# Substitutions in a minibinder directed at ribosomal protein uL24

A methionine flanked by two glutamates places a flexible, nonpolar side chain among charges on one strand of the target, large ribosomal subunit protein uL24 from Chlamydiia. A 65-residue minibinder against this protein was varied stepwise, each candidate being made from the best design so far. All structures and binding outcomes described here were computed, and none was measured experimentally.

Target sequence: MKKIKAEKAVYATKKIRKGDKVVAIAGNNKGQQGTVLKVIGDKVIVQGLNLRKRHVKRSQQNTAGGIIEMEKPIHVSNLSPSVNEGEPVKLKVKANDKGEKQLVYKDGDQDKVYRSLKKHNN

Starting binder sequence: GGIVYTPEQQEDVMFMYMNWVLLGGPEHGKPYFTDEELAIIERARRYHEANPDKLSDDFFRAEAQ

## 1. Phe15 to Ile and Tyr32 to Arg

Binder Phe15 in helix 1 became Ile, and Tyr32 in helix 2 became Arg. The starting design could not be placed reliably on the target, so neither residue had known partners. Predicted affinity diminished relative to the start. The candidate's placement was also uncertain, leaving the decline unexplained.

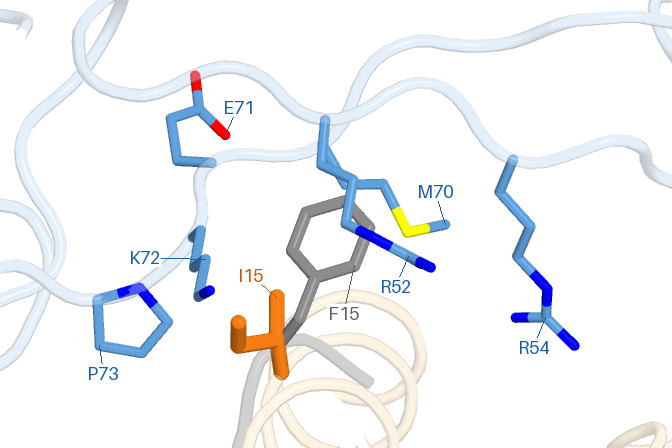
Binder Phe15 to Ile, with the old side chain in gray, the new one in orange, and target residues including Arg54, Met70 and Pro73 in blue. Each close-up shows one of several predicted models, with close polar atoms joined by dashes; the text counts only contacts that most of the models share.

## 2. Phe15 to Asn, Asn19 to Arg and Phe33 to Tyr

In binder helix 1, Phe15 became Asn and Asn19 became Arg, while loop residue Phe33 became Tyr. None had defined contacts. Modelled binding dropped, and the starting design was kept. No dependable complex emerged to suggest which substitution mattered.

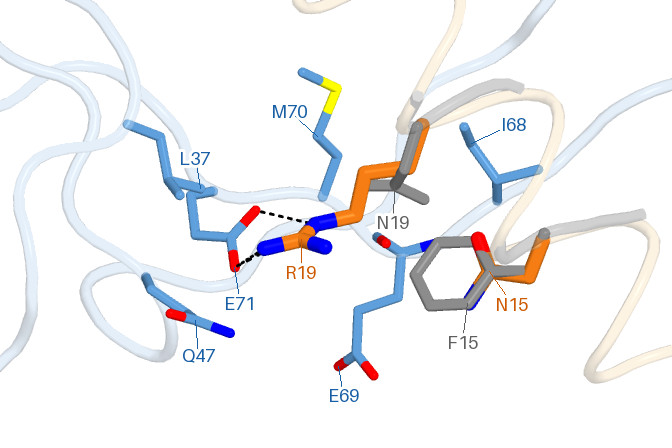
Binder Phe15 to Asn and Asn19 to Arg, with the old binder superposed on the new pose and target Leu37, Ile68 and Met70 shown.

## 3. Asp12 to Glu and Met18 to Glu

Binder Asp12 and Met18, both in helix 1 and without assignable partners, each became Glu. The candidate was predicted to underperform the starting design. Its position remained unresolved, so any penalty for replacing nonpolar methionine with a charge was conjectural.

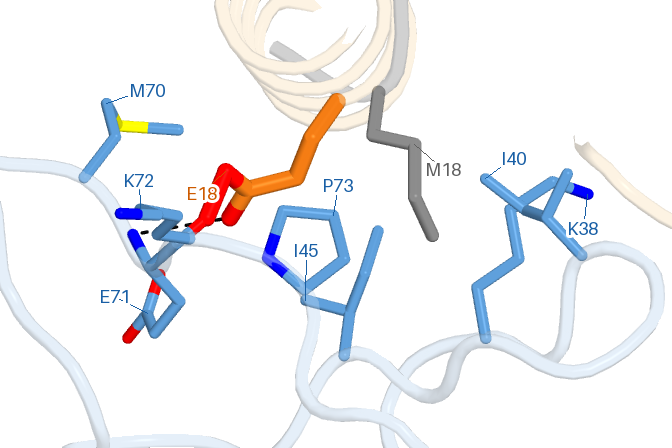
Binder Met18 to Glu, shown with target Lys38, Ile40, Ile45 and Pro73.

## 4. Val21 to Glu

Binder Val21 in helix 1, also without defined contacts, became Glu. Computed binding went up, and this candidate became the best design so far. The binder now adopted a credible pose, with Glu21 forming a salt bridge to target Lys38. The longer, negatively charged side chain probably helped fix the helix in place through a pairing unavailable to valine.

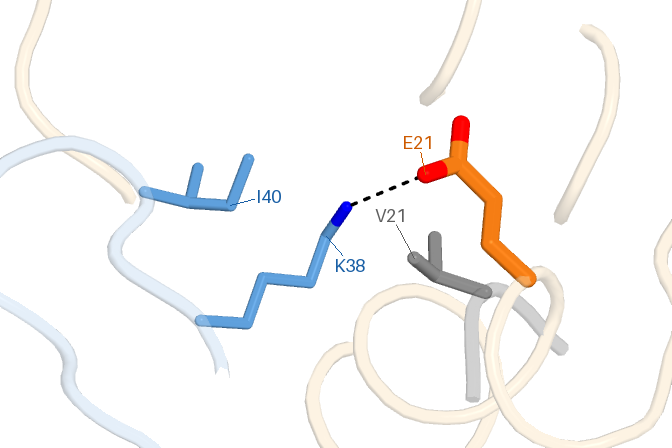
Binder Val21 to Glu, shown with target Lys38 and Ile40.

## 5. Asp12 to Phe, Pro31 to Gln and Arg61 to Tyr

With Glu21 carried forward, binder Asp12 became Phe, Pro31 became Gln and Arg61 became Tyr. Only Pro31, in helix 2, had steady partners, target Gln61 and Asn62. The model indicated that binding likely diminished, and the pose became uncertain. Losing the rigid proline ring may have unsettled helix 2, although its effect was not isolated.

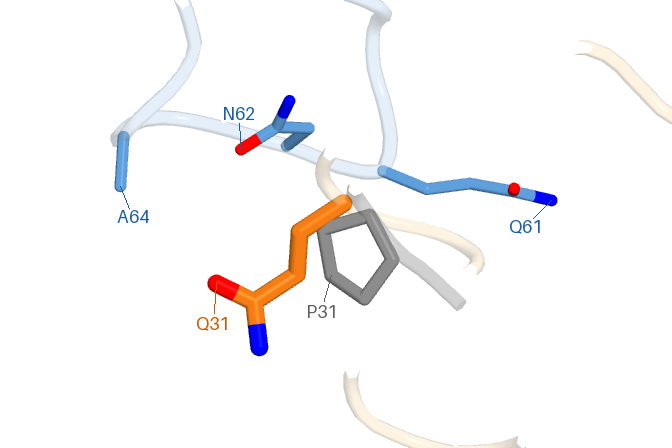
Binder Pro31 to Gln, shown with target Gln61, Asn62 and Ala64.

## 6. Asp58 to Glu

Binder Asp58 in helix 4, which made no persistent target contact, became Glu. The substitution was expected to leave the complex about as strong as before and was not retained. Glu58 likewise found no partner, as might be anticipated for a charge-preserving change away from the interface.

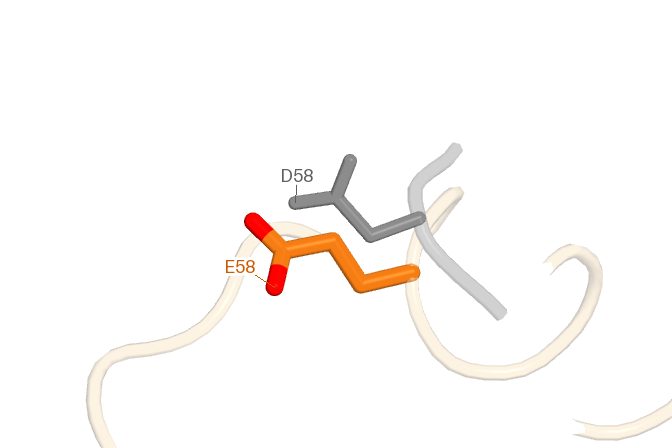
Binder Asp58 to Glu, with no target residue near enough to be drawn.

## 7. Met14 to Leu, Asn19 to Leu and Leu23 to Thr

In binder helix 1, Met14 and Asn19 became Leu, and Leu23 became Thr. Met14 had rested against target Ile40 and Lys43, and the other two against target Met70, with Asn19 also hydrogen bonding to the target Glu71 backbone. Predicted affinity fell far below that of the best design so far, and no reliable pose remained. Leucine's side chain cannot form that hydrogen bond, but altered packing at the other positions may also have contributed.

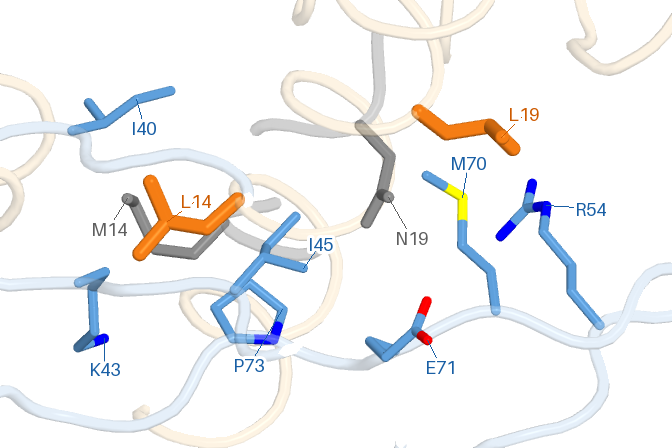
Binder Asn19 to Leu and Met14 to Leu, shown with target Ile40, Lys43, Met70 and Glu71.

## 8. Asn19 to Arg

Binder Asn19, the helix 1 partner of target Met70 and the Glu71 backbone, was changed alone to Arg. Binding dropped in the model, and the binder's placement became doubtful. Because arginine can also donate hydrogen bonds, the result suggested that reaching this target strand required a short side chain as well as a polar one.

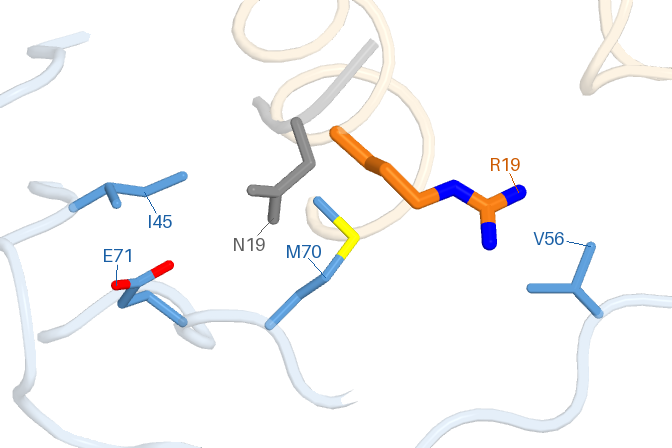
Binder Asn19 to Arg, shown with target Ile45, Val56, Met70 and Glu71.

## 9. Asp12 to Phe, Leu55 to Asn and Asp57 to Glu

Binder Asp12 became Phe, Leu55 became Asn and Asp57 became Glu. Leu55, in the loop before helix 4, had lain against target Ala6 and Asp42, whereas neither binder aspartate had a steady partner. The candidate was predicted to underperform the best design so far by a wide margin and had no settled pose. Loss of the leucine's nonpolar contact was a plausible but unisolated cause.

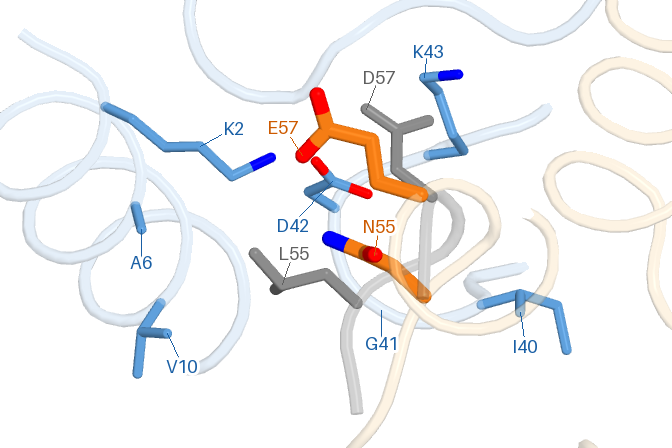
Binder Leu55 to Asn and Asp57 to Glu, superposed on the earlier design's pose, with target Lys2, Ala6 and Asp42.

## 10. Phe33 to Gln

Binder loop residue Phe33, which had leaned against target Arg54, became Gln. Computed binding went down, and the complex was no longer well defined. An aromatic ring offers arginine a broad, flat surface that glutamine probably could not replace.

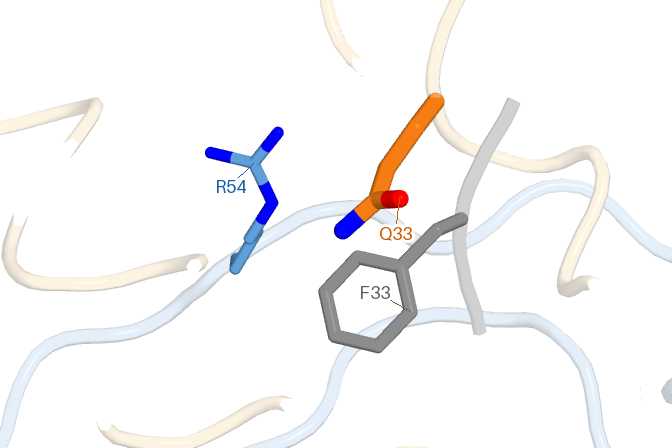
Binder Phe33 to Gln, shown with target Arg54.

## 11. Asn19 to Phe, Leu55 to Arg and Asp57 to Tyr

Binder Asn19 became Phe, Leu55 became Arg and Asp57 became Tyr. Asn19 had engaged target Met70 and Glu71, and Leu55 target Ala6 and Asp42, while Asp57 in helix 4 had no lasting contact. According to the model, binding likely diminished greatly, and no new contacts could be assigned. The result matched earlier losses in candidates altered at positions 19 and 55, without separating their contributions.

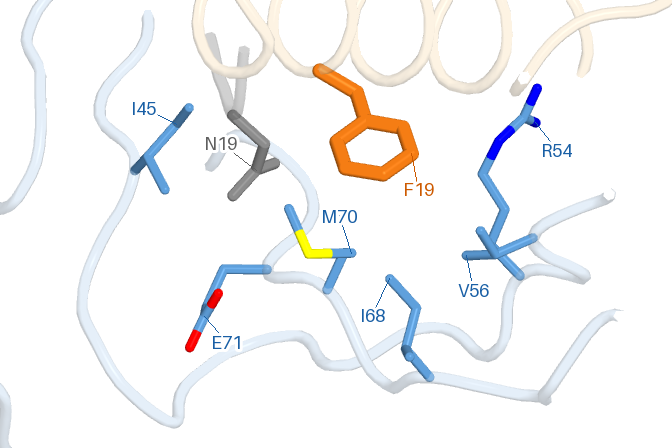
Binder Asn19 to Phe, shown with target Ile45, Ile68, Met70 and Glu71.

## 12. Ser56 to Met

Binder Ser56 in helix 4, hydrogen bonded to target Asp42 through both backbone and side chain, became Met. This was expected to weaken the complex severely. The pose became unreliable, perhaps because methionine gave up the hydroxyl's hydrogen bond without supplying a compensating interaction.

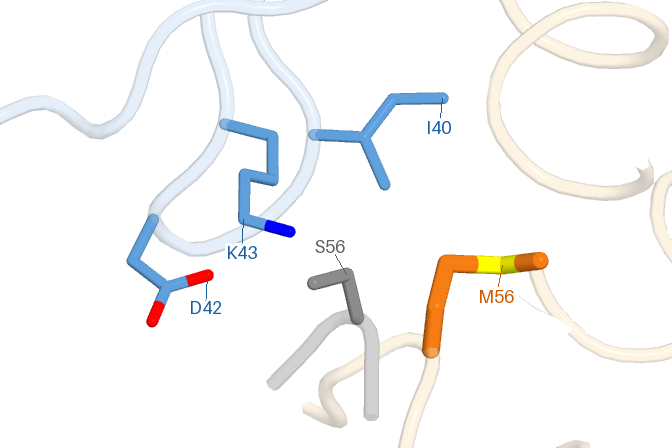
Binder Ser56 to Met, shown with target Ile40, Asp42 and Lys43.

## 13. Tyr32 to Phe and Glu37 to Trp

Binder Tyr32 became Phe, and Glu37 in helix 3 became Trp. Tyr32 had contacted target Ile68 and made a backbone hydrogen bond to target Arg54, which also formed a salt bridge with Glu37. Predicted affinity diminished, and placement was uncertain. Since phenylalanine preserves the ring and backbone, the lost salt bridge seemed the likelier cause, though neither substitution was tested alone.

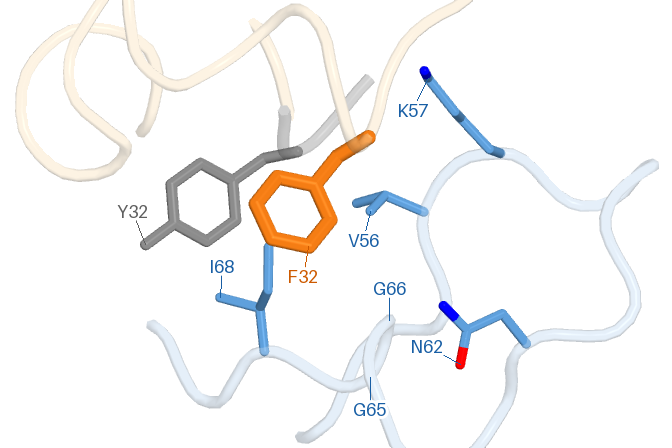
Binder Tyr32 to Phe, shown with target Val56, Asn62 and Ile68.

## 14. Tyr32 to Asn

Binder Tyr32, the helix 2 partner of target Arg54 and Ile68, was changed alone to Asn. Modelled binding dropped, and no trustworthy arrangement was found. The small polar side chain probably could not cover target Ile68 as the ring had.

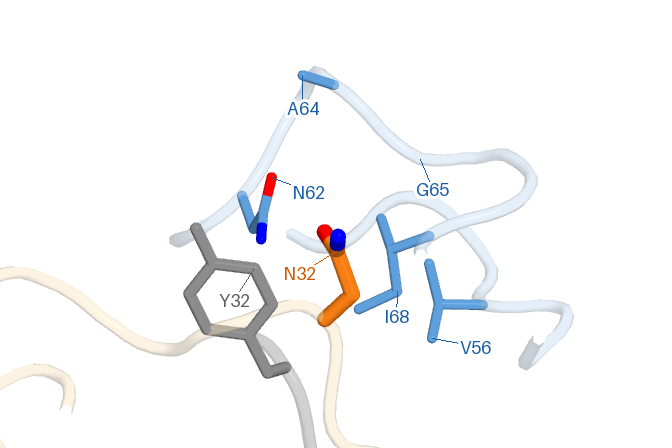
Binder Tyr32 to Asn, shown with target Val56, Asn62 and Ile68.

## 15. Phe15 to Arg and Met16 to Ile

In binder helix 1, Phe15 became Arg and Met16 became Ile. Phe15 had nestled among target Arg54, Met70, Glu71, Lys72 and Pro73, while Met16 only grazed Arg54. The candidate was computed to perform far worse than the best design so far and lacked a defined pose. A positive charge likely suited this partly nonpolar, partly basic pocket poorly, although a contribution from Ile16 could not be excluded.

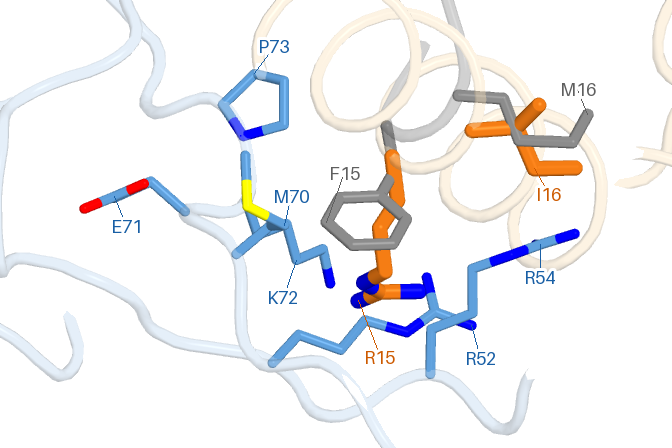
Binder Phe15 to Arg and Met16 to Ile, superposed on the earlier design's pose, with target Arg52, Arg54, Met70 and Pro73.

## 16. Leu22 to Val

Binder Leu22 in helix 1, in contact with target Leu37 and Ile45, became Val. Predicted binding stayed roughly flat, and leucine was kept. Val22 met target Met70 instead, apparently exchanging one nonpolar contact surface for another of similar value.

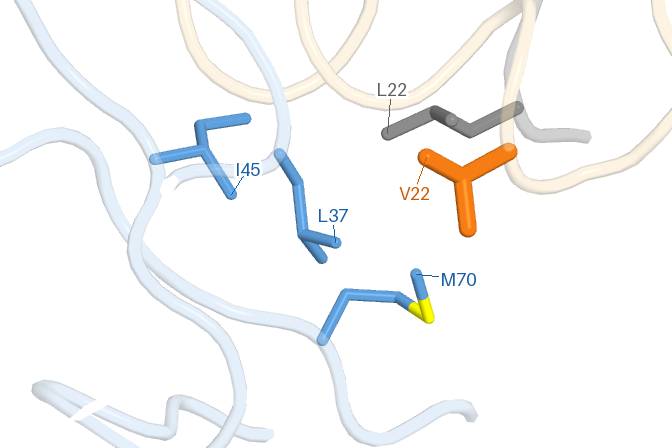
Binder Leu22 to Val, shown with target Leu37, Ile45 and Met70.

## 17. Lys54 to Phe and Ser56 to Trp

Binder loop residue Lys54, which had only brushed target Gly41, became Phe, and Ser56, the hydrogen-bonding partner of target Asp42, became Trp. The model indicated that binding was likely much enhanced, and both substitutions were carried forward.

Both rings settled against target Ile40. Trp56 also contacted target Lys43, hydrogen bonded to the Ile40 backbone and kept the backbone bond to Asp42. Elsewhere, binder Glu11 switched its salt bridge from target Lys72 to Lys43, and binder Glu21 gained packing against target Lys38 and Ile40. Burial of Ile40 probably helped, and tryptophan, unlike methionine, offered a new hydrogen bond in place of serine's. Neither substitution could be credited alone.

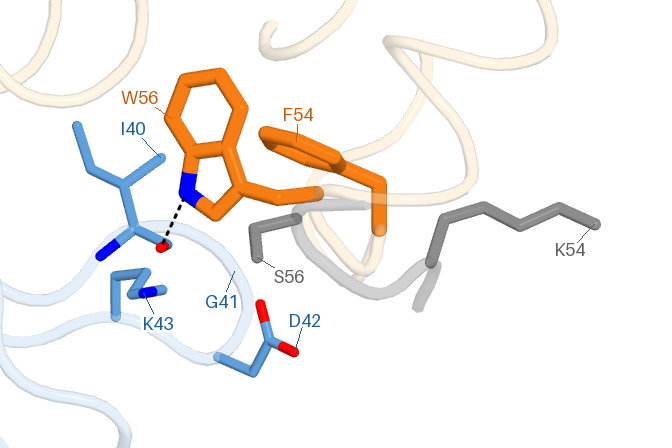
Binder Ser56 to Trp and Lys54 to Phe, shown with target Ile40, Gly41, Asp42 and Lys43.

## 18. Met16 to Trp, His28 to Lys and Ala44 to Val

Binder Met16 became Trp, His28 became Lys and Ala44 became Val, in helices 1, 2 and 3 respectively. Met16 had lightly touched target Arg54, and the others had no regular partners. The substitutions were expected to strengthen the complex and were retained. Trp16 still only skimmed Arg54, Lys28 and Val44 gained no steady contacts, and binder Glu21 lost its contact with target Ile40. The contacts therefore did not explain the gain.

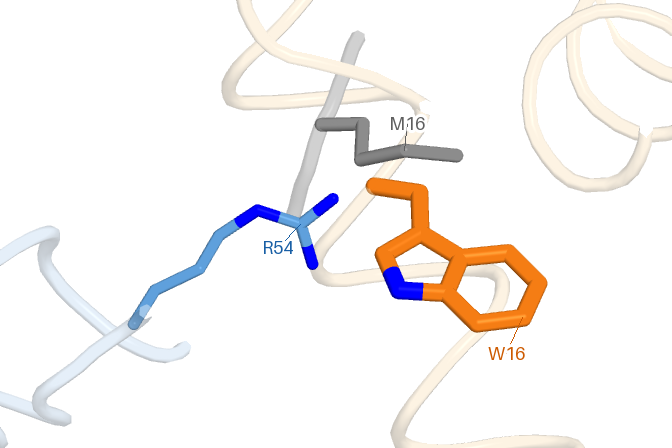
Binder Met16 to Trp, shown with target Arg54.

## Final design and preferences of the target

The best design overall was candidate 18, which combined Met16 to Trp, Val21 to Glu, His28 to Lys, Ala44 to Val, Lys54 to Phe and Ser56 to Trp. It was predicted to bind far better than the start, through a confidently modelled interface.

Final binder sequence: GGIVYTPEQQEDVMFWYMNWELLGGPEKGKPYFTDEELAIIERVRRYHEANPDFLWDDFFRAEAQ

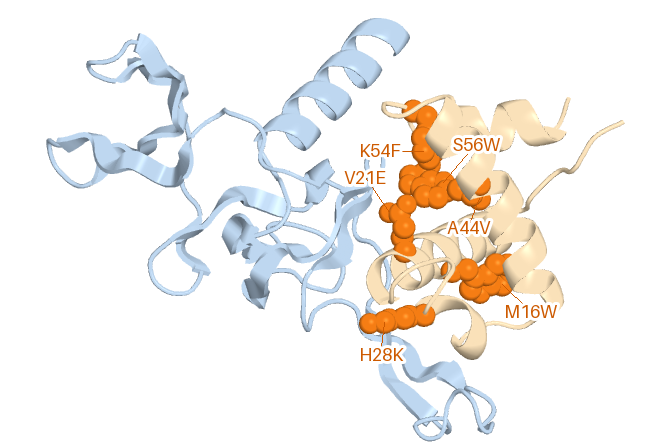
The whole final complex, with the target in pale blue, the binder in pale orange and side chains that differ from the start as orange spheres.

The predictions favored a nonpolar face on binder helix 1, with aromatic Phe15 beside target Met70 and Pro73, Met18 across target Ile40 and Ile45, and either Leu or Val at position 22. Beside this face they favored the short, polar Asn19, which reached the target Glu71 backbone. Acidic binder residues met the surrounding positive charges: Glu21 paired with target Lys38, Glu11 with Lys43, Asp12 with Arg52 and Glu37 with Arg54. Of these pairings, only the first was supported by a single substitution.

Aromatic side chains were favored in two further regions, binder Tyr32 and Phe33 at target Ile68 and Arg54, and binder Phe54 and Trp56 together over target Ile40, with nonpolar Leu55 between them. The predictions disfavored Arg at binder position 19, small polar replacements for the rings at 32 and 33, and Met at 56. Replacing binder Phe15, Met18, Pro31, Glu37 or Leu55, or making position 19 nonpolar, also accompanied weaker predicted binding, although those substitutions were only examined in combination with others.